# Reading the interface between a minibinder and an acyl-CoA thioester hydrolase

The binder covers a stretch of β-sheet and its neighbouring loops on an acyl-CoA thioester hydrolase from Alphaproteobacteria. This surface mixes valines and leucines with polar side chains and several arginines.

Target sequence: MTERLPPLPHAAYAWHYETAPRWADSDIYGHVNNVTYLSYFDTAMNIALVEHGALDLSASASAPIGLVVQNGAQFFREITFPASLSVGVRIEAIGRTSLTWGFGLFDLGAGACAARGRIVHVYVDRASRRPTPLTAELRHCAEALFRDPANDTEETS

Starting sequence of the 68-residue minibinder: MIYIKTRETDDEIKRRLAKELRKAIREGKYDGPYVVERLDEDGNVIWVSNYPREFPEALLEYLEKAEQ

Modelled complex:
Amino acid sequence: MTERLPPLPHAAYAWHYETAPRWADSDIYGHVNNVTYLSYFDTAMNIALVEHGALDLSASASAPIGLVVQNGAQFFREITFPASLSVGVRIEAIGRTSLTWGFGLFDLGAGACAARGRIVHVYVDRASRRPTPLTAELRHCAEALFRDPANDTEETS
Amino acid sequence: MIYIKTRETDDEIKRRLAKELRKAIREGKYDGPYVVERLDEDGNVIWVSNYPREFPEALLEYLEKAEQ
């Protein structure tokens, strides 16, 4: 059995980041390439981590690193350049060593969700490369952004 | 790169990849990434997933959750 996920409303997400496509993100007809949507998700996720104190970008950091072990997306509609975009971000699952991120890409001019995405991080010790428990900072950030997918409703997409 | 088109569910493909990755790690021959397109009954792509080449042991731990 295959399952197509529905678009979700902006309110389903805990944190929102405004962005816009660059011309380089588009084909010659002005359609934003679908692979670029994944970069919008990745960027929004990392900014959320920095803003919640869960990602330290200093060169001396020795904290565990988050490895993307899966990313994926479902596409609902095209985005045409120029556009104003919002990336909705939430945490959908919190594991011992892993975080599952959920995303919505919203075309603000069209008033619609253009895509949903998912990124899964597993945190590893840098030296051993083995999975390691989430830091307190990561867990706190994840709890603040958590929105249980079981509570989703399709009618408000 | 290992490219897969499938009608398997998310859990089914994760279980299959866990078995394949476990063998590949044991043999020292993981040639990722896995790129998986899941299809509906009509053959339309409904989800695209990427599983990276780097740090295969971390990937395996993630995939093994689907076997439990």

The binder's third strand pairs with the target strand carrying Asn71 and Ala73, while its second helix lies across target Val69, Val120 and Val122. Each design below makes substitutions in the binder and is compared with the baseline, the best design up to that point. All structures and outcomes are computed rather than measured in the laboratory.

## 1. What does R38N do?

Arg38, on the binder's second strand, only grazes target Glu3. With asparagine here, predicted binding is about the same. Asn38 brushes target Met1 instead, so neither side chain seems to contribute much.

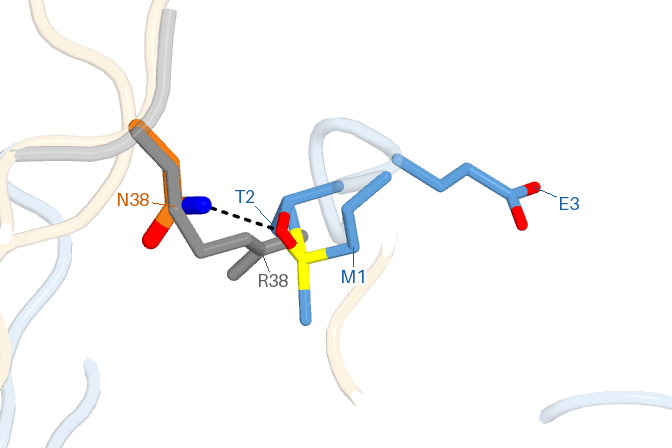
R38N beside target Met1, Thr2 and Glu3, with the old side chain gray, the new one orange and target residues blue. The close-ups each come from a single predicted structure, whose polar contacts are dashed; the description keeps to bonds found in a majority of the models.

## 2. How does I46Y fare?

Ile46, on the binder's third strand, rests against target Thr2, Glu3 and Arg4. The design is predicted to bind about as tightly as the baseline. The binder shifts, bringing Tyr46 against target Phe75. Binder Trp47 leaves target Leu5, Gly72 and Ala73 for Gln70, while binder Asp42 and Ser49 gain contacts. The gains and losses may cancel.

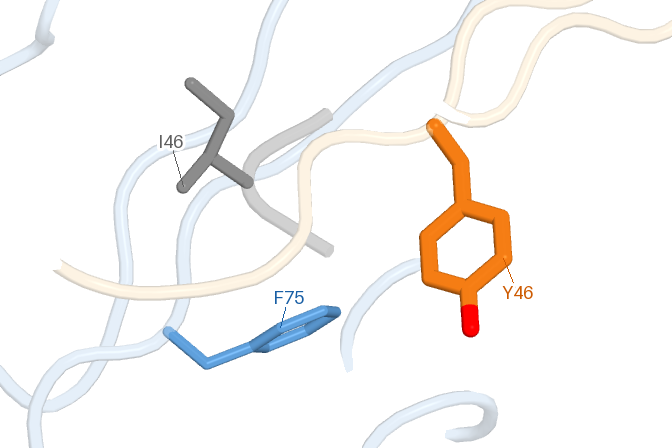
I46Y with target Phe75, the old binder superimposed on the new pose.

## 3. What follows from L39R?

Leu39, on the binder's second strand, has only a glancing contact with target Thr2. Predicted binding is essentially unchanged. Arg39 finds no lasting partner, which suggests a peripheral position, and binder Phe55 loses touch with target Arg129 at no evident cost.

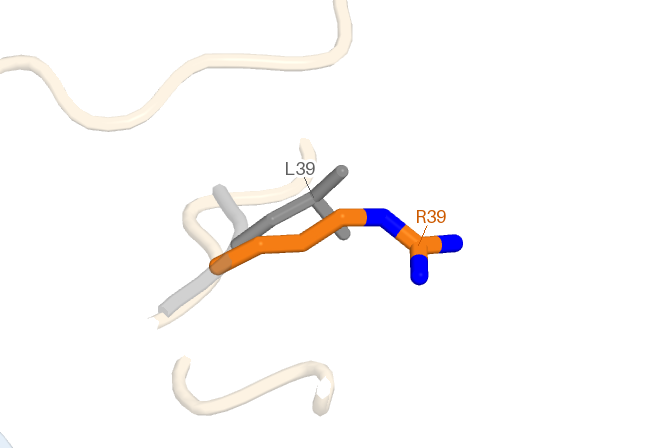
L39R, with no target residue near enough to draw.

## 4. What happens with I46L + N50Y?

Both positions lie on the binder's third strand. Ile46 contacts target Thr2, Glu3 and Arg4, while Asn50 hydrogen-bonds to target Asn71 through backbone and side chain. The pair leaves predicted binding much as it was.

Leu46 retains target Thr2 and Arg4. Tyr50 keeps the backbone bond and lies against target Leu38 and Asn71, perhaps replacing the side-chain bond with packing.

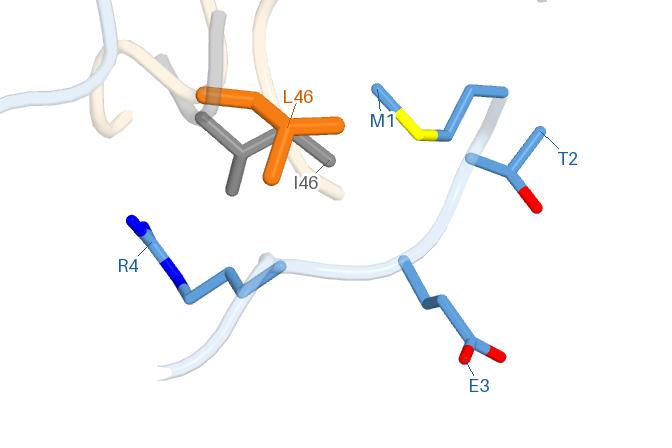
I46L with target Met1, Thr2, Glu3 and Arg4.

## 5. What does P52L do?

Pro52, on the binder's third strand, sits against target Val68 and Val69. With leucine, predicted binding is much stronger, and this design becomes the baseline.

Leu52 keeps that packing and adds a backbone hydrogen bond with target Val69. Proline lacks the amide hydrogen that other residues donate in a sheet, so replacing it probably extends the strand pairing, while leucine still suits the nonpolar valines. Nearby, binder Ser49 takes over from Tyr51 in bonding to target Gln70.

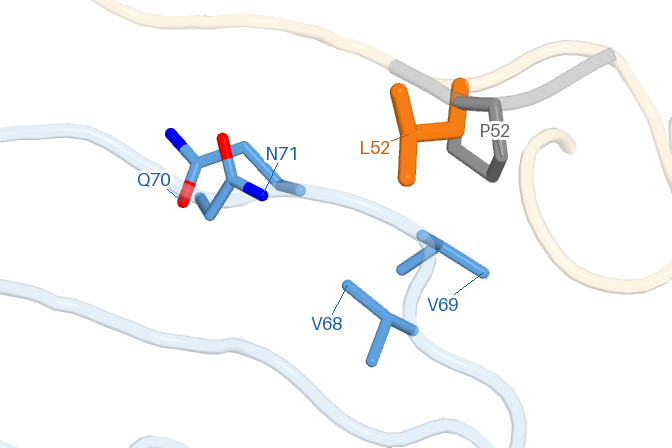
P52L with target Val68, Val69, Gln70 and Asn71.

## 6. How does A58F fare?

Ala58, on the binder's second helix, nestles against target Val122. This design is predicted to bind more weakly, so alanine stays.

Phe58 reaches target Leu67, Val124 and the loop from Arg129 to Pro131. However, binder Glu61 loses its bonds to target Arg96 and Thr97, and binder Asp10 its salt bridge to target Arg118. The ring probably keeps the helix from seating closely.

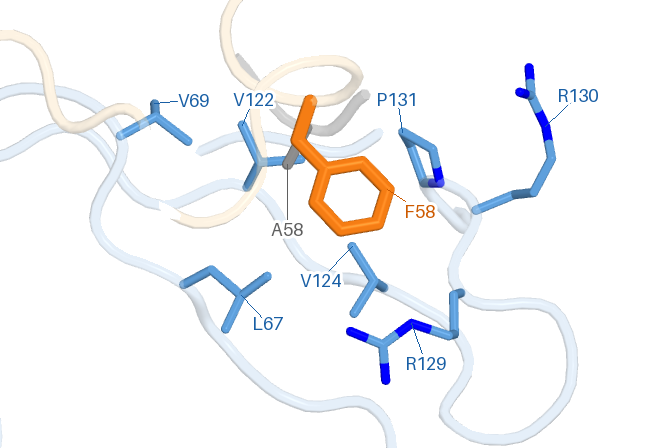
A58F among target Leu67, Val122, Val124, Arg129 and Pro131.

## 7. What follows from K65E?

Lys65, late in the binder's second helix, hydrogen-bonds to target Ser98. Reversing the charge makes predicted binding stronger, and K65E joins P52L in the baseline.

Glu65 still bonds to target Ser98, and the bond to target Gln70 passes back from binder Ser49 to Tyr51. These contacts do not explain the gain. A negative charge may suit the surroundings of target Arg96 better, although Glu65 forms no salt bridge.

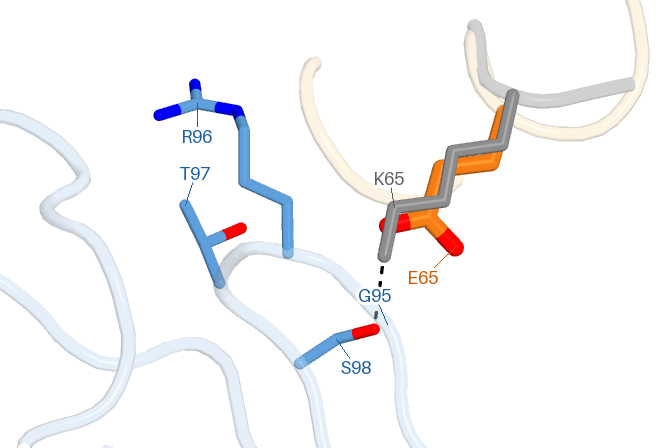
K65E with target Gly95, Arg96, Thr97 and Ser98.

## 8. What happens with E41F?

Glu41, in a binder loop, has no persistent contact with the target. Predicted binding stays level. Phe41 finds no regular partner either, so its hydrophobic ring apparently has nothing to cover.

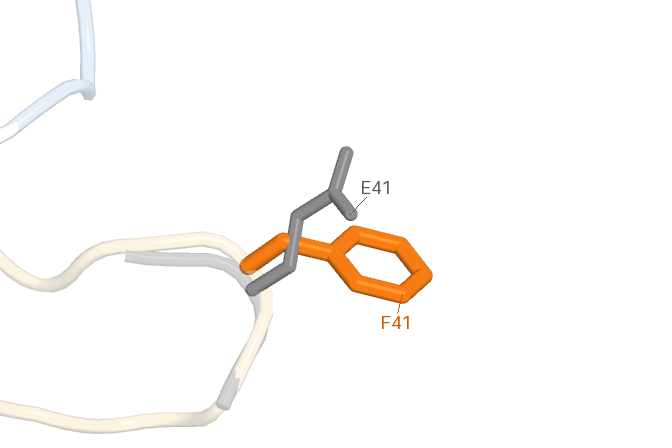
E41F, the old binder superimposed on the new pose, with no target residue near enough to draw.

## 9. What does S49A do?

Ser49, on the binder's third strand, skims target Gln70, Asn71, Gly72 and Arg118. The substitution makes little difference to predicted binding. Ala49 settles against target Gln70, and binder Trp47 loses contact with target Arg116. The serine hydroxyl appears dispensable.

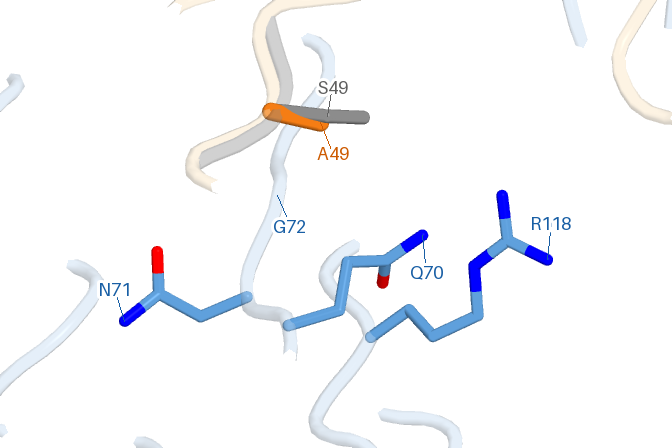
S49A with target Gln70, Asn71, Gly72 and Arg118.

## 10. How does F55Y fare?

Phe55, in the loop before the binder's second helix, leans on target Leu67. The design is predicted to bind about as well as the baseline. Tyr55 makes the same contact, and its added hydroxyl seems to go unused.

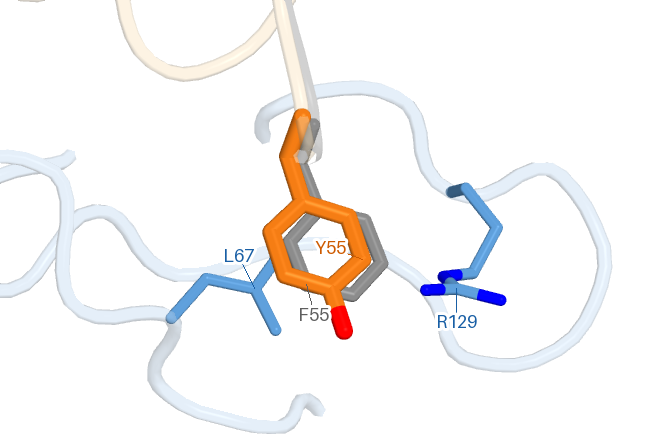
F55Y with target Leu67 and Arg129.

## 11. What follows from F55V + E61D?

Binder Phe55 touches target Leu67. Glu61, on the binder's second helix, forms a salt bridge with target Arg96, hydrogen-bonds to Thr97 and rests on Pro131. Predicted binding holds roughly steady.

Val55 contacts target Leu67 and Arg129, and Asp61 preserves the glutamate's interactions. A shorter acid and a smaller nonpolar residue appear adequate, at least together.

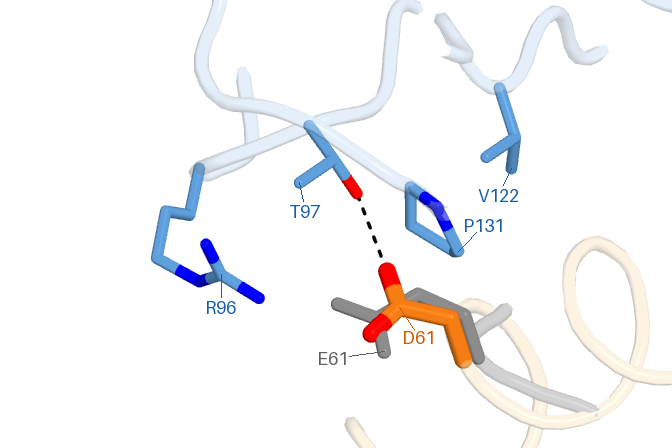
E61D with target Arg96, Thr97, Val122 and Pro131.

## 12. What happens with A58E?

Binder Ala58 sets its methyl group against target Val122. With glutamate, predicted binding is much weaker, and the baseline stands.

Glu58 lies against target Leu67 and Val124, while binder Glu61 and Glu65 lose their hydrogen bonds to target Thr97 and Ser98, respectively. As with phenylalanine, extra bulk probably disturbs the helix. Placing a charge among nonpolar side chains may add a further cost.

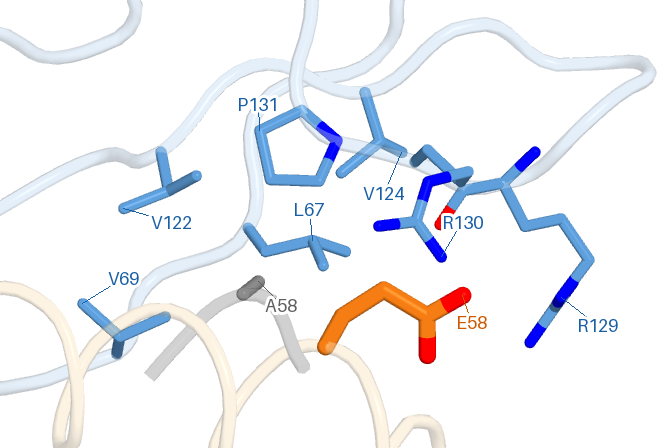
A58E among target Leu67, Val69, Val122 and Val124.

## 13. What does S49Q do?

Binder Ser49 makes only light contact with target Gln70, Asn71, Gly72 and Arg118. Lengthening it leaves predicted binding about the same. Gln49 skims the same residues, again suggesting a tolerant position. Elsewhere, binder Asp40 gains a salt bridge to target Arg4, and binder Trp47 parts from target Arg116.

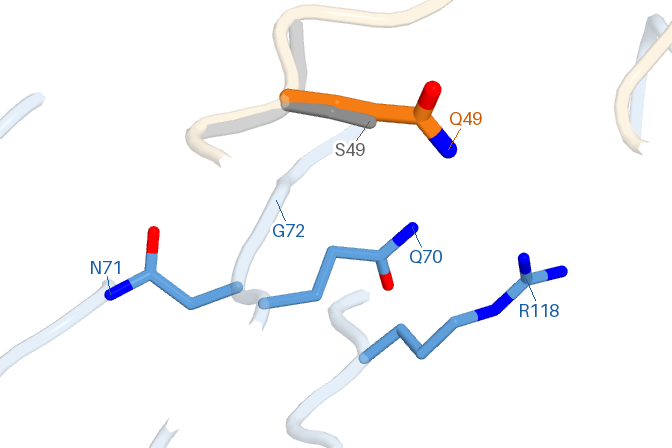
S49Q with target Gln70, Asn71, Gly72 and Arg118.

## 14. How does F55W fare?

Binder Phe55 meets target Leu67 from its loop. With tryptophan, predicted binding is comparable to the baseline's. Trp55 reaches target Arg129 as well as Leu67, but extra packing here seems to bring little.

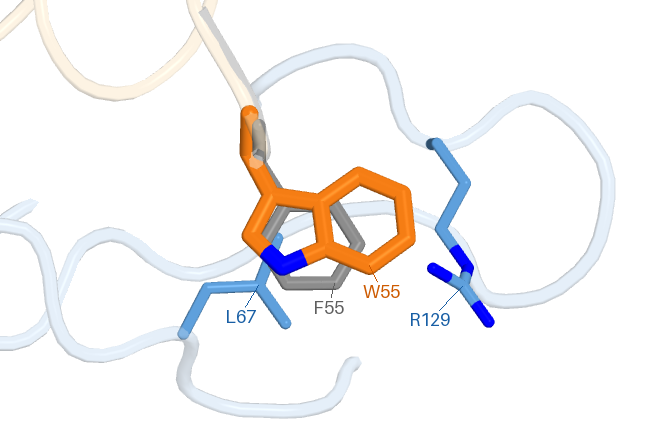
F55W with target Leu67 and Arg129.

## 15. What follows from W47H + N50I?

On the binder's third strand, Trp47 spreads over target Leu5, Gly72 to Gln74, and Arg116 to Arg118, while Asn50 bonds to target Asn71. The design is predicted to bind far more weakly and is set aside.

His47 touches only target Gln74. Ile50 keeps the backbone bond to target Asn71 but cannot make the side-chain one. Target Gly72 and Gly117 likely leave a hollow that tryptophan fills and histidine cannot, though neither substitution is tested alone.

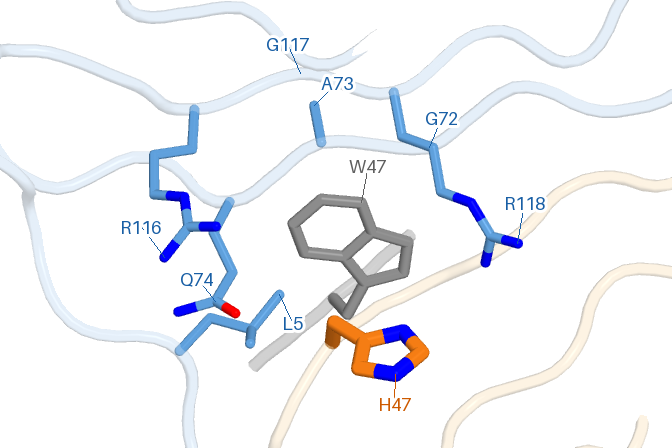
W47H with target Leu5, Gly72, Gln74, Gly117 and Arg118.

## 16. What happens with R38T + F55N?

In the baseline, binder Arg38 grazes target Thr2, and binder Phe55 rests on target Leu67. The design is predicted to bind more tightly and becomes the baseline.

Thr38 sits against target Thr2. Asn55 keeps the Leu67 contact and hydrogen-bonds to the backbone of target Arg129, while binder Glu57 now meets target Pro131. The amide may help by making a bond that the other residues tried here do not, but the gain cannot be assigned to either substitution.

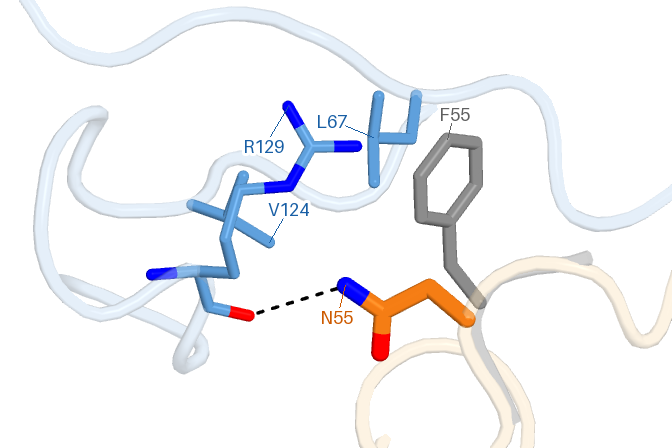
F55N with target Leu67, Val124 and Arg129.

## What this target wants from a binder

The best design carries R38T + P52L + F55N + K65E. It is predicted to bind far more tightly than the start, and its interface is modelled with confidence.

Final sequence: MIYIKTRETDDEIKRRLAKELRKAIREGKYDGPYVVETLDEDGNVIWVSNYLRENPEALLEYLEEAEQ

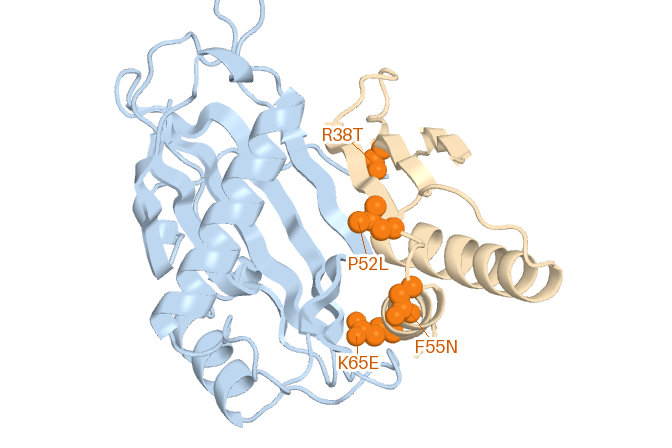
The final complex, with the target pale blue, the binder pale orange and side chains that differ from the start as orange spheres.

The predictions favor a binder strand whose Val48, Asn50 and Leu52 pair through the backbone with target Ala73, Asn71 and Val69. Position 52 is best served by a nonpolar residue with a free backbone NH, and position 47 probably by a large aromatic ring over the target's glycines.

On the binder's second helix, they favor a small residue at 58, with Leu59 and Tyr62 covering target valines, and acids at 61 and 65 beside target Arg96 to Ser98. Binder Asp10 supplies another acid, facing target Arg118. Binder Thr38 and Asn55 are favored as a pair, while positions 39, 41, 46 and 49 tolerate the substitutions tried.

The predictions argue against proline at binder position 52, a bulky or acidic side chain at 58, lysine at 65, and giving up Trp47 and Asn50 together.